Researcher: A tyrosine sits in a loop of this target, an oxidoreductase from the Terrabacteria group, near a stretch of glycines. The binder is an 85-residue minibinder.

The target sequence is METHPAKAPGLVAVEALRSGDPVVDVNGGGQRYTVLEAKDLGEGCVVLELESKAHDELRVIEMTFPAGYQMEVSPRRLL

The starting binder is SMNVDIKARPDPNDPNYAIVEIEFPDEGIPLNQRVPREDAEEVVAALRRQVEAQDPEDGELRLIIPVGPGVSVTVKLRLAKKKKG

A model of the two together, with the target as the first chain:
Amino acid sequence: METHPAKAPGLVAVEALRSGDPVVDVNGGGQRYTVLEAKDLGEGCVVLELESKAHDELRVIEMTFPAGYQMEVSPRRLL
Amino acid sequence: SMNVDIKARPDPNDPNYAIVEIEFPDEGIPLNQRVPREDAEEVVAALRRQVEAQDPEDGELRLIIPVGPGVSVTVKLRLAKKKKG
């Protein structure tokens, strides 16, 4: 009884993200973020607090997505 | 005012969409968002107005990016602070 198919590689709905997940924005050239916090606001909105590294500095970006929005999740170490 | 470059290019993988690129040369953080192709010029103009309407001396920029009917992605970016001269 194998009813747990493997997840589609790399894509996760925003409401399934958890702290520490490494996400990639492939639409815009592969910007990498680490999820610091994910909050479900209800009414179909998820707020993500994302950490980005740019120019040897860490930046925190807060983004709000509709539920079901797909983000690419990469392994913690791709190499 | 803040140095930002906002433009749109066609999504090479789907002609129904465009990629809106928001680049902050002084910060080195590009933000990209996929929007319906027909909305791209209006979205770029709206984002320019949002940047111009804000005073980033507080080091925080909020952008609201329309990505569909009644649906927006809100971005809050914390910029490196500059001391007032």
């Amino acid at each position: 009884m194998e009813t747990h198919p493997a997840k589609a590689p790399g894509l996760v709905a925003v409401e399934a993200l958890r702290s520490g997940d490494p996400v990639v924005d492939v639409n815009g050239g592969g910007q990498r973020y680490t999820v610091l916090e994910a909050k479900d606001l209800g009414e179909g909105c998820v707020v993500l607090e994302l950490e980005s590294k740019a120019h040897d500095e860490l930046r925190v970006i807060e983004m709000t997505f509709p539920a079901g929005y797909q983000m690419e999740v990469s392994p913690r170490r791709l190499l | 005012s803040m140095n930002v470059d906002i433009k749109a290019r066609p999504d090479p993988n789907d002609p129904n969409y465009a990629i809106v690129e928001i680049e902050f040369p002084d910060e080195g953080i590009p933000l990209n968002q996929r929007v319906p192709r027909e909305d791209a010029e209006e979205v770029v103009a709206a984002l320019r107005r949002q940047v111009e309407a804000q005073d980033p001396e507080d080091g925080e920029l909020r952008l609201i990016i329309p990505v569909g009917p009644g649906v927006s992605v809100t971005v809050k970016l914390r910029l490196a602070k500059k001391k007032k001269g």

Modeller: Every structure and outcome here is predicted, and none is measured. Replacements are always in the binder, and each variant is compared with the parent, the best design so far. The starting design has no reliably modelled position on the target.

Researcher: How is the V73M/K76M variant predicted to bind compared with the parent?

Modeller: More weakly. Both methionines sit in binder strand 5, and with neither design docking convincingly, no contact explains the drop.

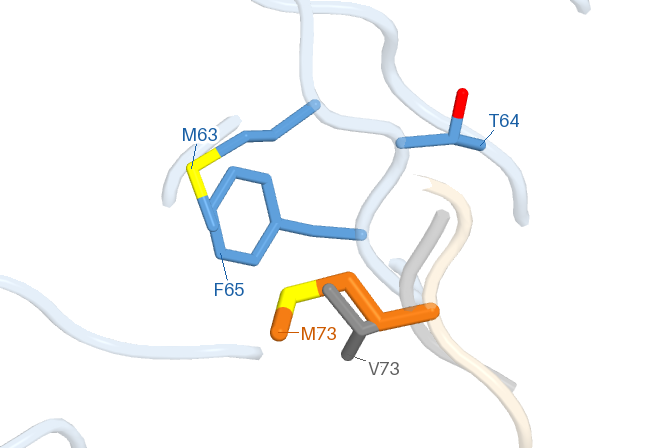
V73M near target M63, T64 and F65, with the old side chain gray, the new one orange and target residues blue. Each close-up shows one of several predicted models, with close polar atoms joined by dashes; only those that persist from model to model count as bonds in the text.

Researcher: Is T74L/V75E predicted to bind more strongly?

Modeller: No, more weakly. Strand 5 trades a polar side chain for a nonpolar one and gains a charge, but the placement stays too uncertain to interpret.

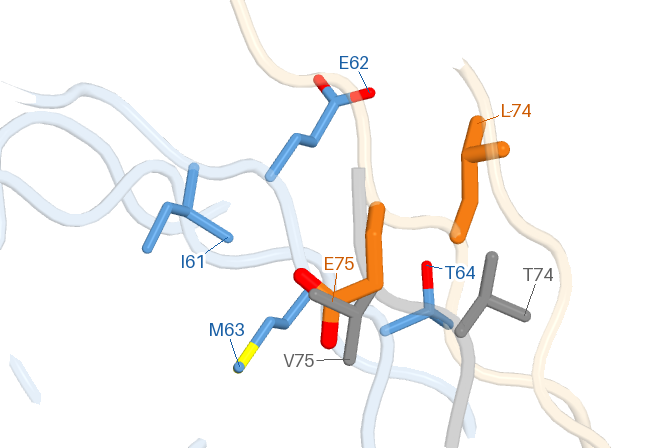
T74L/V75E near target I61, E62, M63 and T64.

Researcher: Is the binder improved by N32D/V75I/K76T?

Modeller: It appears not; predicted binding is about the same. Adding an acid to strand 3 while altering strand 5 still yields no dependable complex.

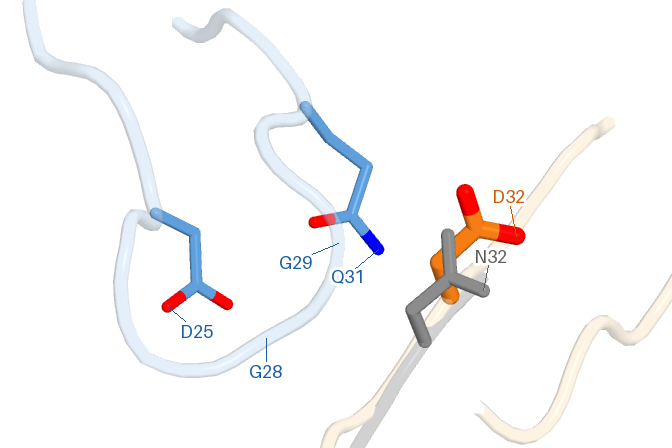
N32D near target D25, G28, G29 and Q31.

Researcher: After N32L/V71A, does the binder attach better?

Modeller: Yes, far better in the prediction, and a defined complex emerges. L32 rests against target G29 and Q31, with a backbone hydrogen bond to Q31, while A71 meets target P66. Leucine may suit the flat surface a glycine leaves, though either replacement could be responsible. This becomes the parent.

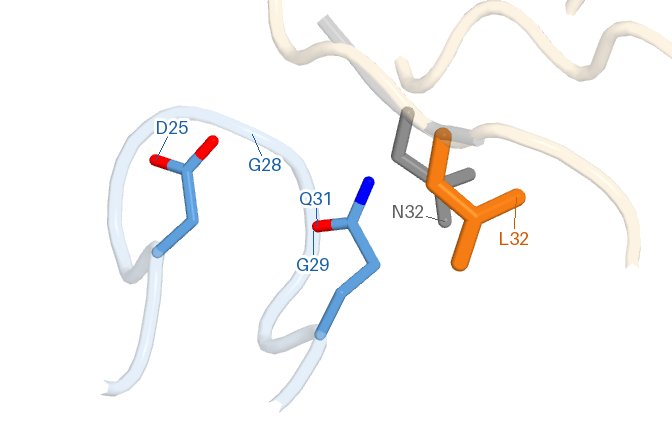
N32L near target D25, G28, G29 and Q31.

Researcher: Describe how R34L/K76Y binds relative to that parent.

Modeller: Far more weakly, by prediction, with no clear docking. In the parent, R34 lies against target N27 and G28, and K76 against target E62. They also bond backbone to backbone with N27 and E62, respectively. Those bonds need no particular side chain, so the loss of long, positive side chains may be what matters.

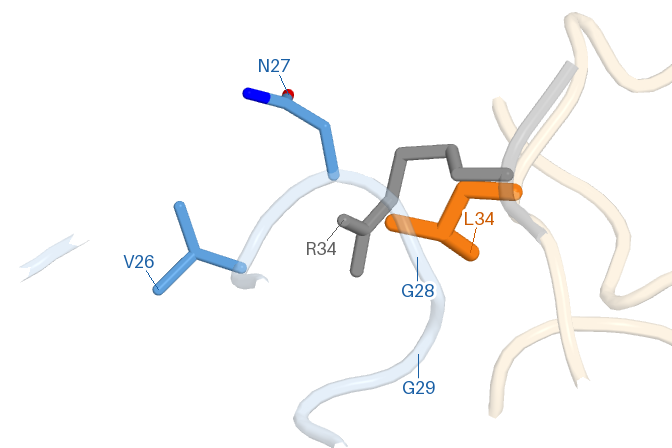
R34L near target V26, N27, G28 and G29.

Researcher: Is I29N/L32A/L77F expected to bind more strongly?

Modeller: No, more weakly. Binder I29 nestles against target A54 and R59; asparagine keeps the A54 contact and hydrogen-bonds to S52 and R59. A32 makes backbone bonds but lacks leucine's packing, and F77 only grazes target I61, which L77 leans on. The new polar bonds apparently don't repay the lost packing.

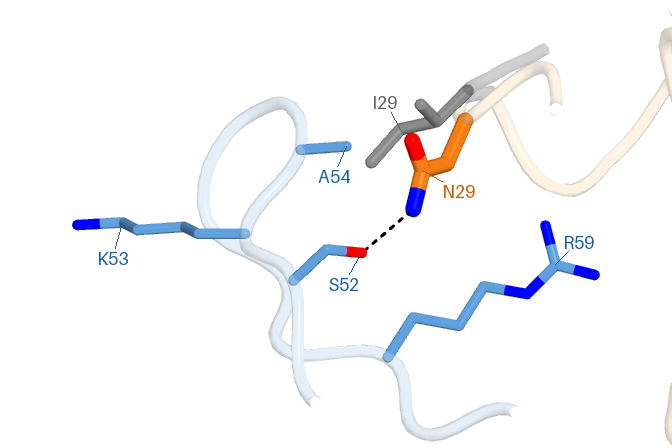
I29N near target S52, K53, A54 and R59.

Researcher: Does Q33S/V75G improve the binder?

Modeller: It appears not; predicted binding worsens sharply and the docking dissolves. Binder Q33 hydrogen-bonds to target Y69 and the backbone of N27 and G28, while V75 covers target I61 and M63. Serine is probably too short to bridge the loops, and glycine removes nonpolar surface while favoring strands poorly.

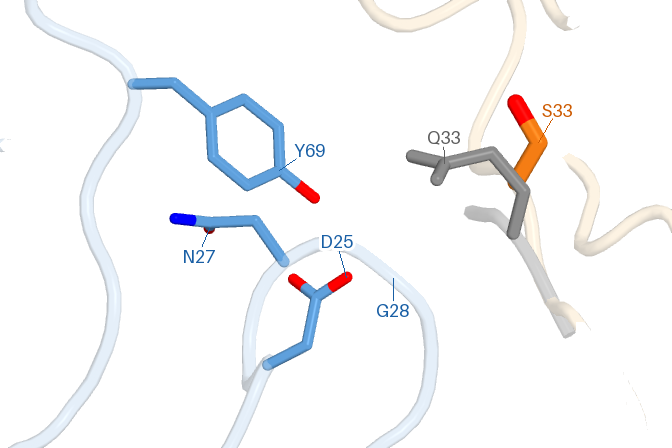
Q33S near target D25, N27, G28 and Y69.

Researcher: With V73G/K76H/L77F, does it attach better?

Modeller: No, far less well in the model, with no settled position. The parent's V73 touches target F65 and Y69, K76 meets E62, and L77 meets I61. Leaving the aromatic rings uncovered could be costly, but all these strand 5 contacts are disturbed together.

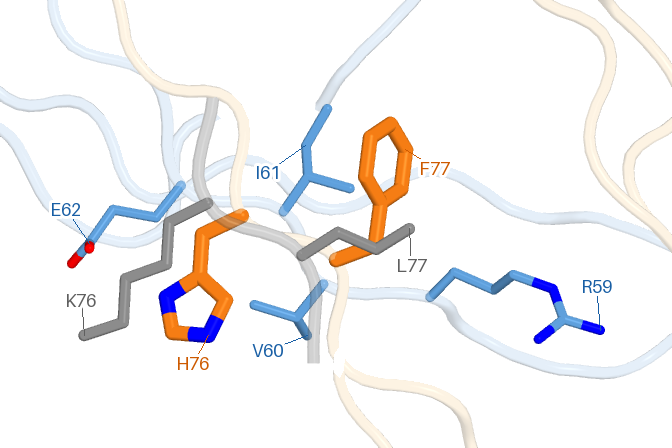
K76H/L77F near target R59, V60, I61 and E62.

Researcher: How does R34Y/A71S compare with the parent?

Modeller: It is predicted to bind far more weakly, without a trustworthy placement. Tyrosine replaces the flexible arginine beside target N27 and G28, and serine puts a hydroxyl where alanine meets the nonpolar ring of target P66. Either could be a mismatch.

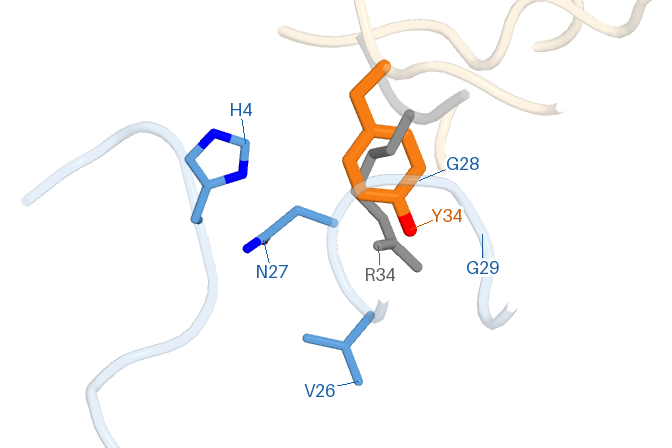
R34Y near target H4, V26, N27, G28 and G29.

Researcher: Is L31S/L32W/V75I predicted to bind more strongly?

Modeller: No, more weakly. Binder S31 hardly reaches target M63, which L31 contacts. W32 spreads over target G28, G29 and Q31, and I75 keeps valine's partners, but binder Q33 loses its bond to target N27. The large ring may nudge strand 3 out of place.

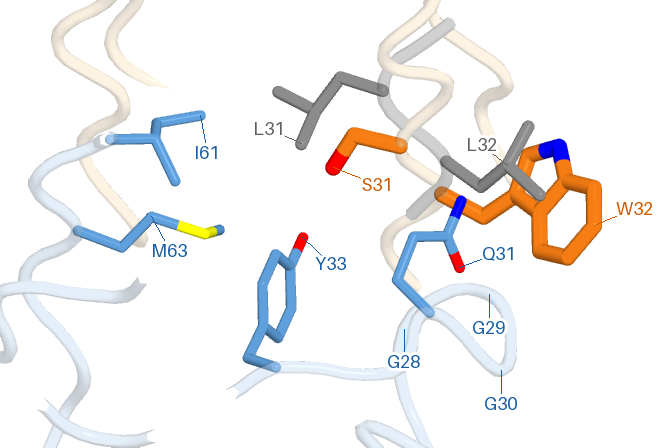
L32W/L31S near target G28, G29, Q31, Y33, I61 and M63.

Researcher: Is the binder improved by P30D/L32H/V73F?

Modeller: It appears not; modelled binding is much worse and the placement becomes uncertain. Binder P30 has no steady contact to lose. Histidine is more polar than the leucine over target G29, and phenylalanine may crowd target F65 and Y69.

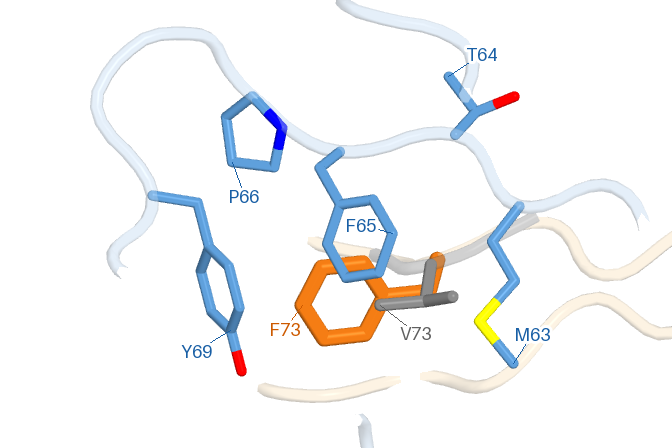
V73F near target M63, T64, F65, P66 and Y69.

Researcher: After F24H/V73S/K76Y, does it attach better?

Modeller: No, it is predicted to attach far less well, again without a defined complex. Binder F24, in strand 2, only brushes target R59, though it could support the fold. Serine offers target F65 and Y69 less nonpolar surface than valine, and tyrosine removes the positive charge beside target E62.

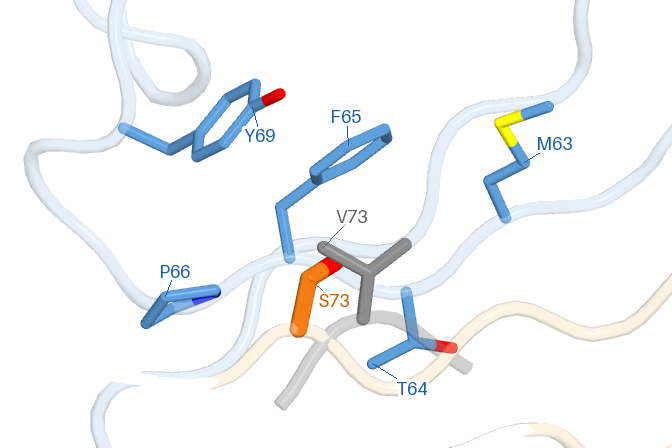
V73S near target M63, T64, F65, P66 and Y69.

Researcher: Describe the binding of L32H/V75Y against the parent's.

Modeller: It is far weaker in the prediction. H32 merely skims the target glycines and Q31, and Y75 keeps target M63 but loses I61. Binder L31 and R34 also lose packing, although E27 gains a backbone bond to target R59. The rings probably fit less snugly than the aliphatic side chains.

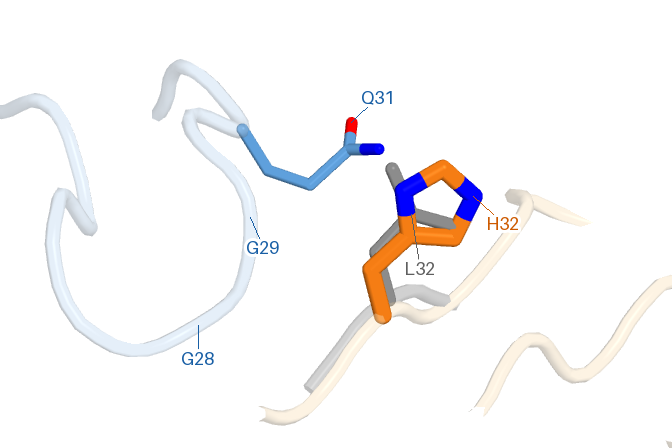
L32H near target G28, G29 and Q31.

Researcher: Is Y17H/I29L/T74I expected to bind more strongly?

Modeller: Yes, more strongly. Binder L29 shifts from target A54 and R59 to I61. I74 keeps threonine's backbone pairing with target T64 and adds side-chain contact, plausibly because isoleucine is larger yet still suits a strand. Position 17 makes no steady contact either way. Binder E27 gains a backbone bond to target R59, while L31 leaves M63. No single replacement can be credited, and all pass into the new parent.

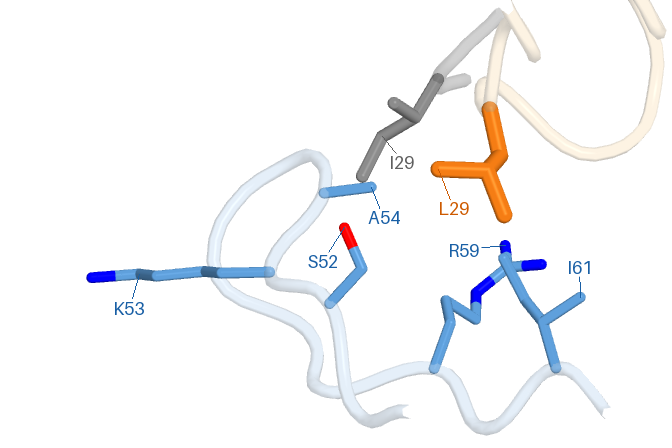
I29L near target S52, K53, A54, R59 and I61.

Researcher: Does Q33H/V75Y/K76R improve on it?

Modeller: It appears not; predicted binding falls steeply. Binder H33 sits against target G28 but loses glutamine's hydrogen bonds to N27 and Y69. Y75 still contacts target M63, and R76 preserves the salt bridge this parent's lysine makes to E62. The missing glutamine bonds are a likely cause, and a new salt bridge from binder R78 to target E49 doesn't compensate.

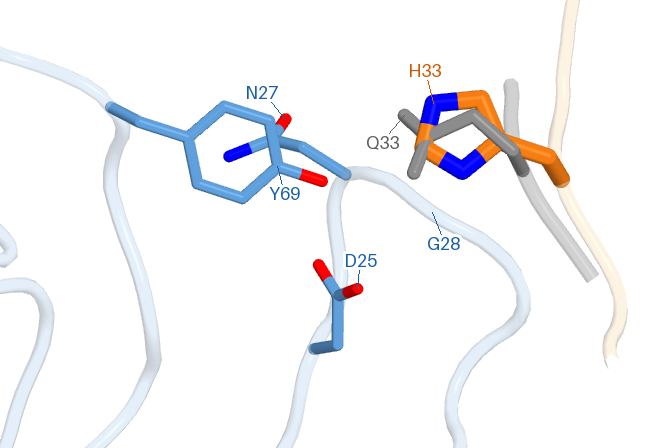
Q33H near target D25, N27, G28 and Y69.

Researcher: With L31I/A53G/V67I, does it attach better?

Modeller: Yes, the prediction is better. Binder I31, like the leucine, makes only glancing contact around target Y33 and I61, and helix position 53 has no steady partner. In strand 4, I67 reaches target P66 and Y69, where valine has no lasting contact, while A71 lets go of P66. The extra nonpolar reach may explain the gain, though it isn't isolated. This becomes the parent.

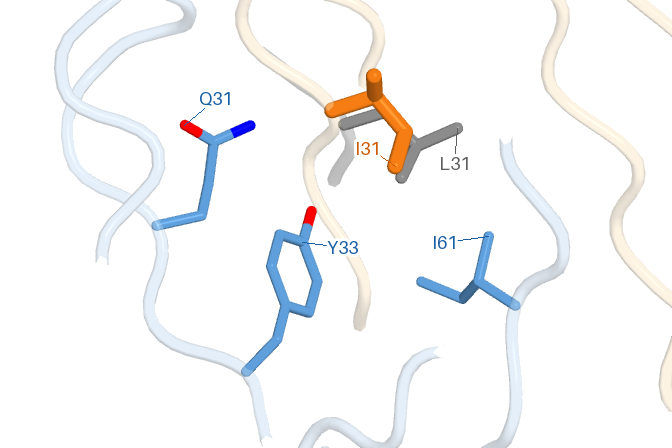
L31I near target Q31, Y33 and I61.

Researcher: How is V4A/G28P predicted to bind compared with that parent?

Modeller: About as well. Binder position 4, in a loop, has no steady contact. Proline presses against target A54, H55 and R59, where glycine makes little contact, and binder L29, V75 and L77 gain packing. However, binder Q33 and R34 lose their backbone pairing with target G28, so the changes may cancel. The parent stays.

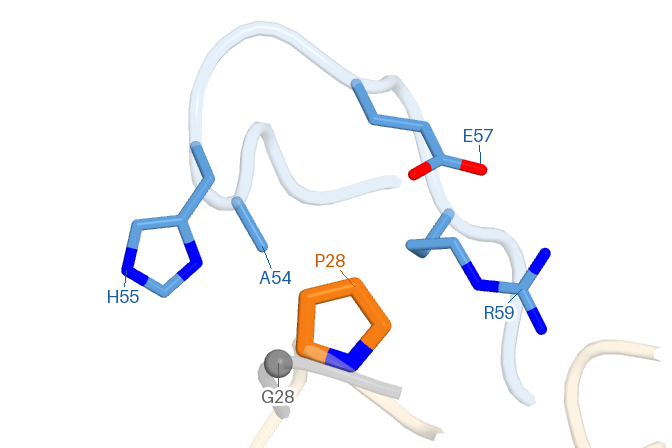
G28P near target A54, H55, E57 and R59.

Researcher: Which design comes out best overall?

Modeller: The one carrying Y17H/I29L/L31I/N32L/A53G/V67I/V71A/T74I. It is predicted to bind far better than the start, with a confidently modelled interface.

Its sequence is SMNVDIKARPDPNDPNHAIVEIEFPDEGLPILQRVPREDAEEVVAALRRQVEGQDPEDGELRLIIPIGPGASVIVKLRLAKKKKG

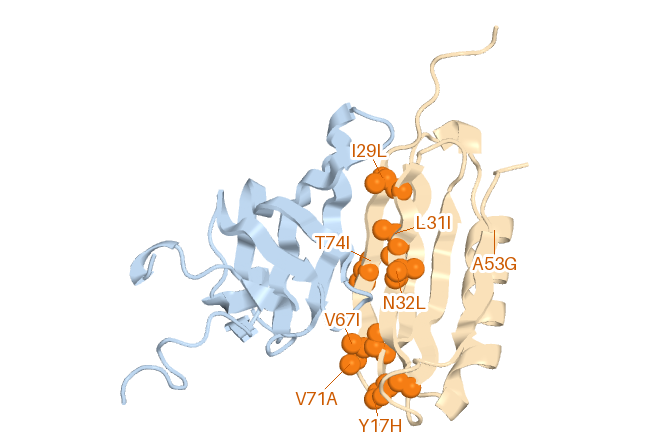
The whole final complex, with the target pale blue, the binder pale orange and side chains that differ from the start as orange spheres.

Researcher: What does this target want from a binder?

Modeller: The predictions favor two strands that combine backbone hydrogen bonds with aliphatic packing. Binder strand 5 pairs with target E62 and T64, offering valines at 73 and 75 to F65 and M63, isoleucine at 74 to T64, and a positive side chain at 76 to E62.

Binder strand 3 follows the target's glycine loop, with leucine at 32 over G29 and Q31, glutamine at 33 linking N27 and Y69, and arginine at 34 against N27. At the edges, binder L29 covers target A54, R59 and I61, binder E27 forms a salt bridge with R59, and binder I67 meets target P66 and Y69.

The predictions disfavor rings at binder positions 32, 34, 73 and 75, glycine in strand 5, and giving up the glutamine at 33 or the charge at 76. These replacements all come in combinations, so each warning is an inference.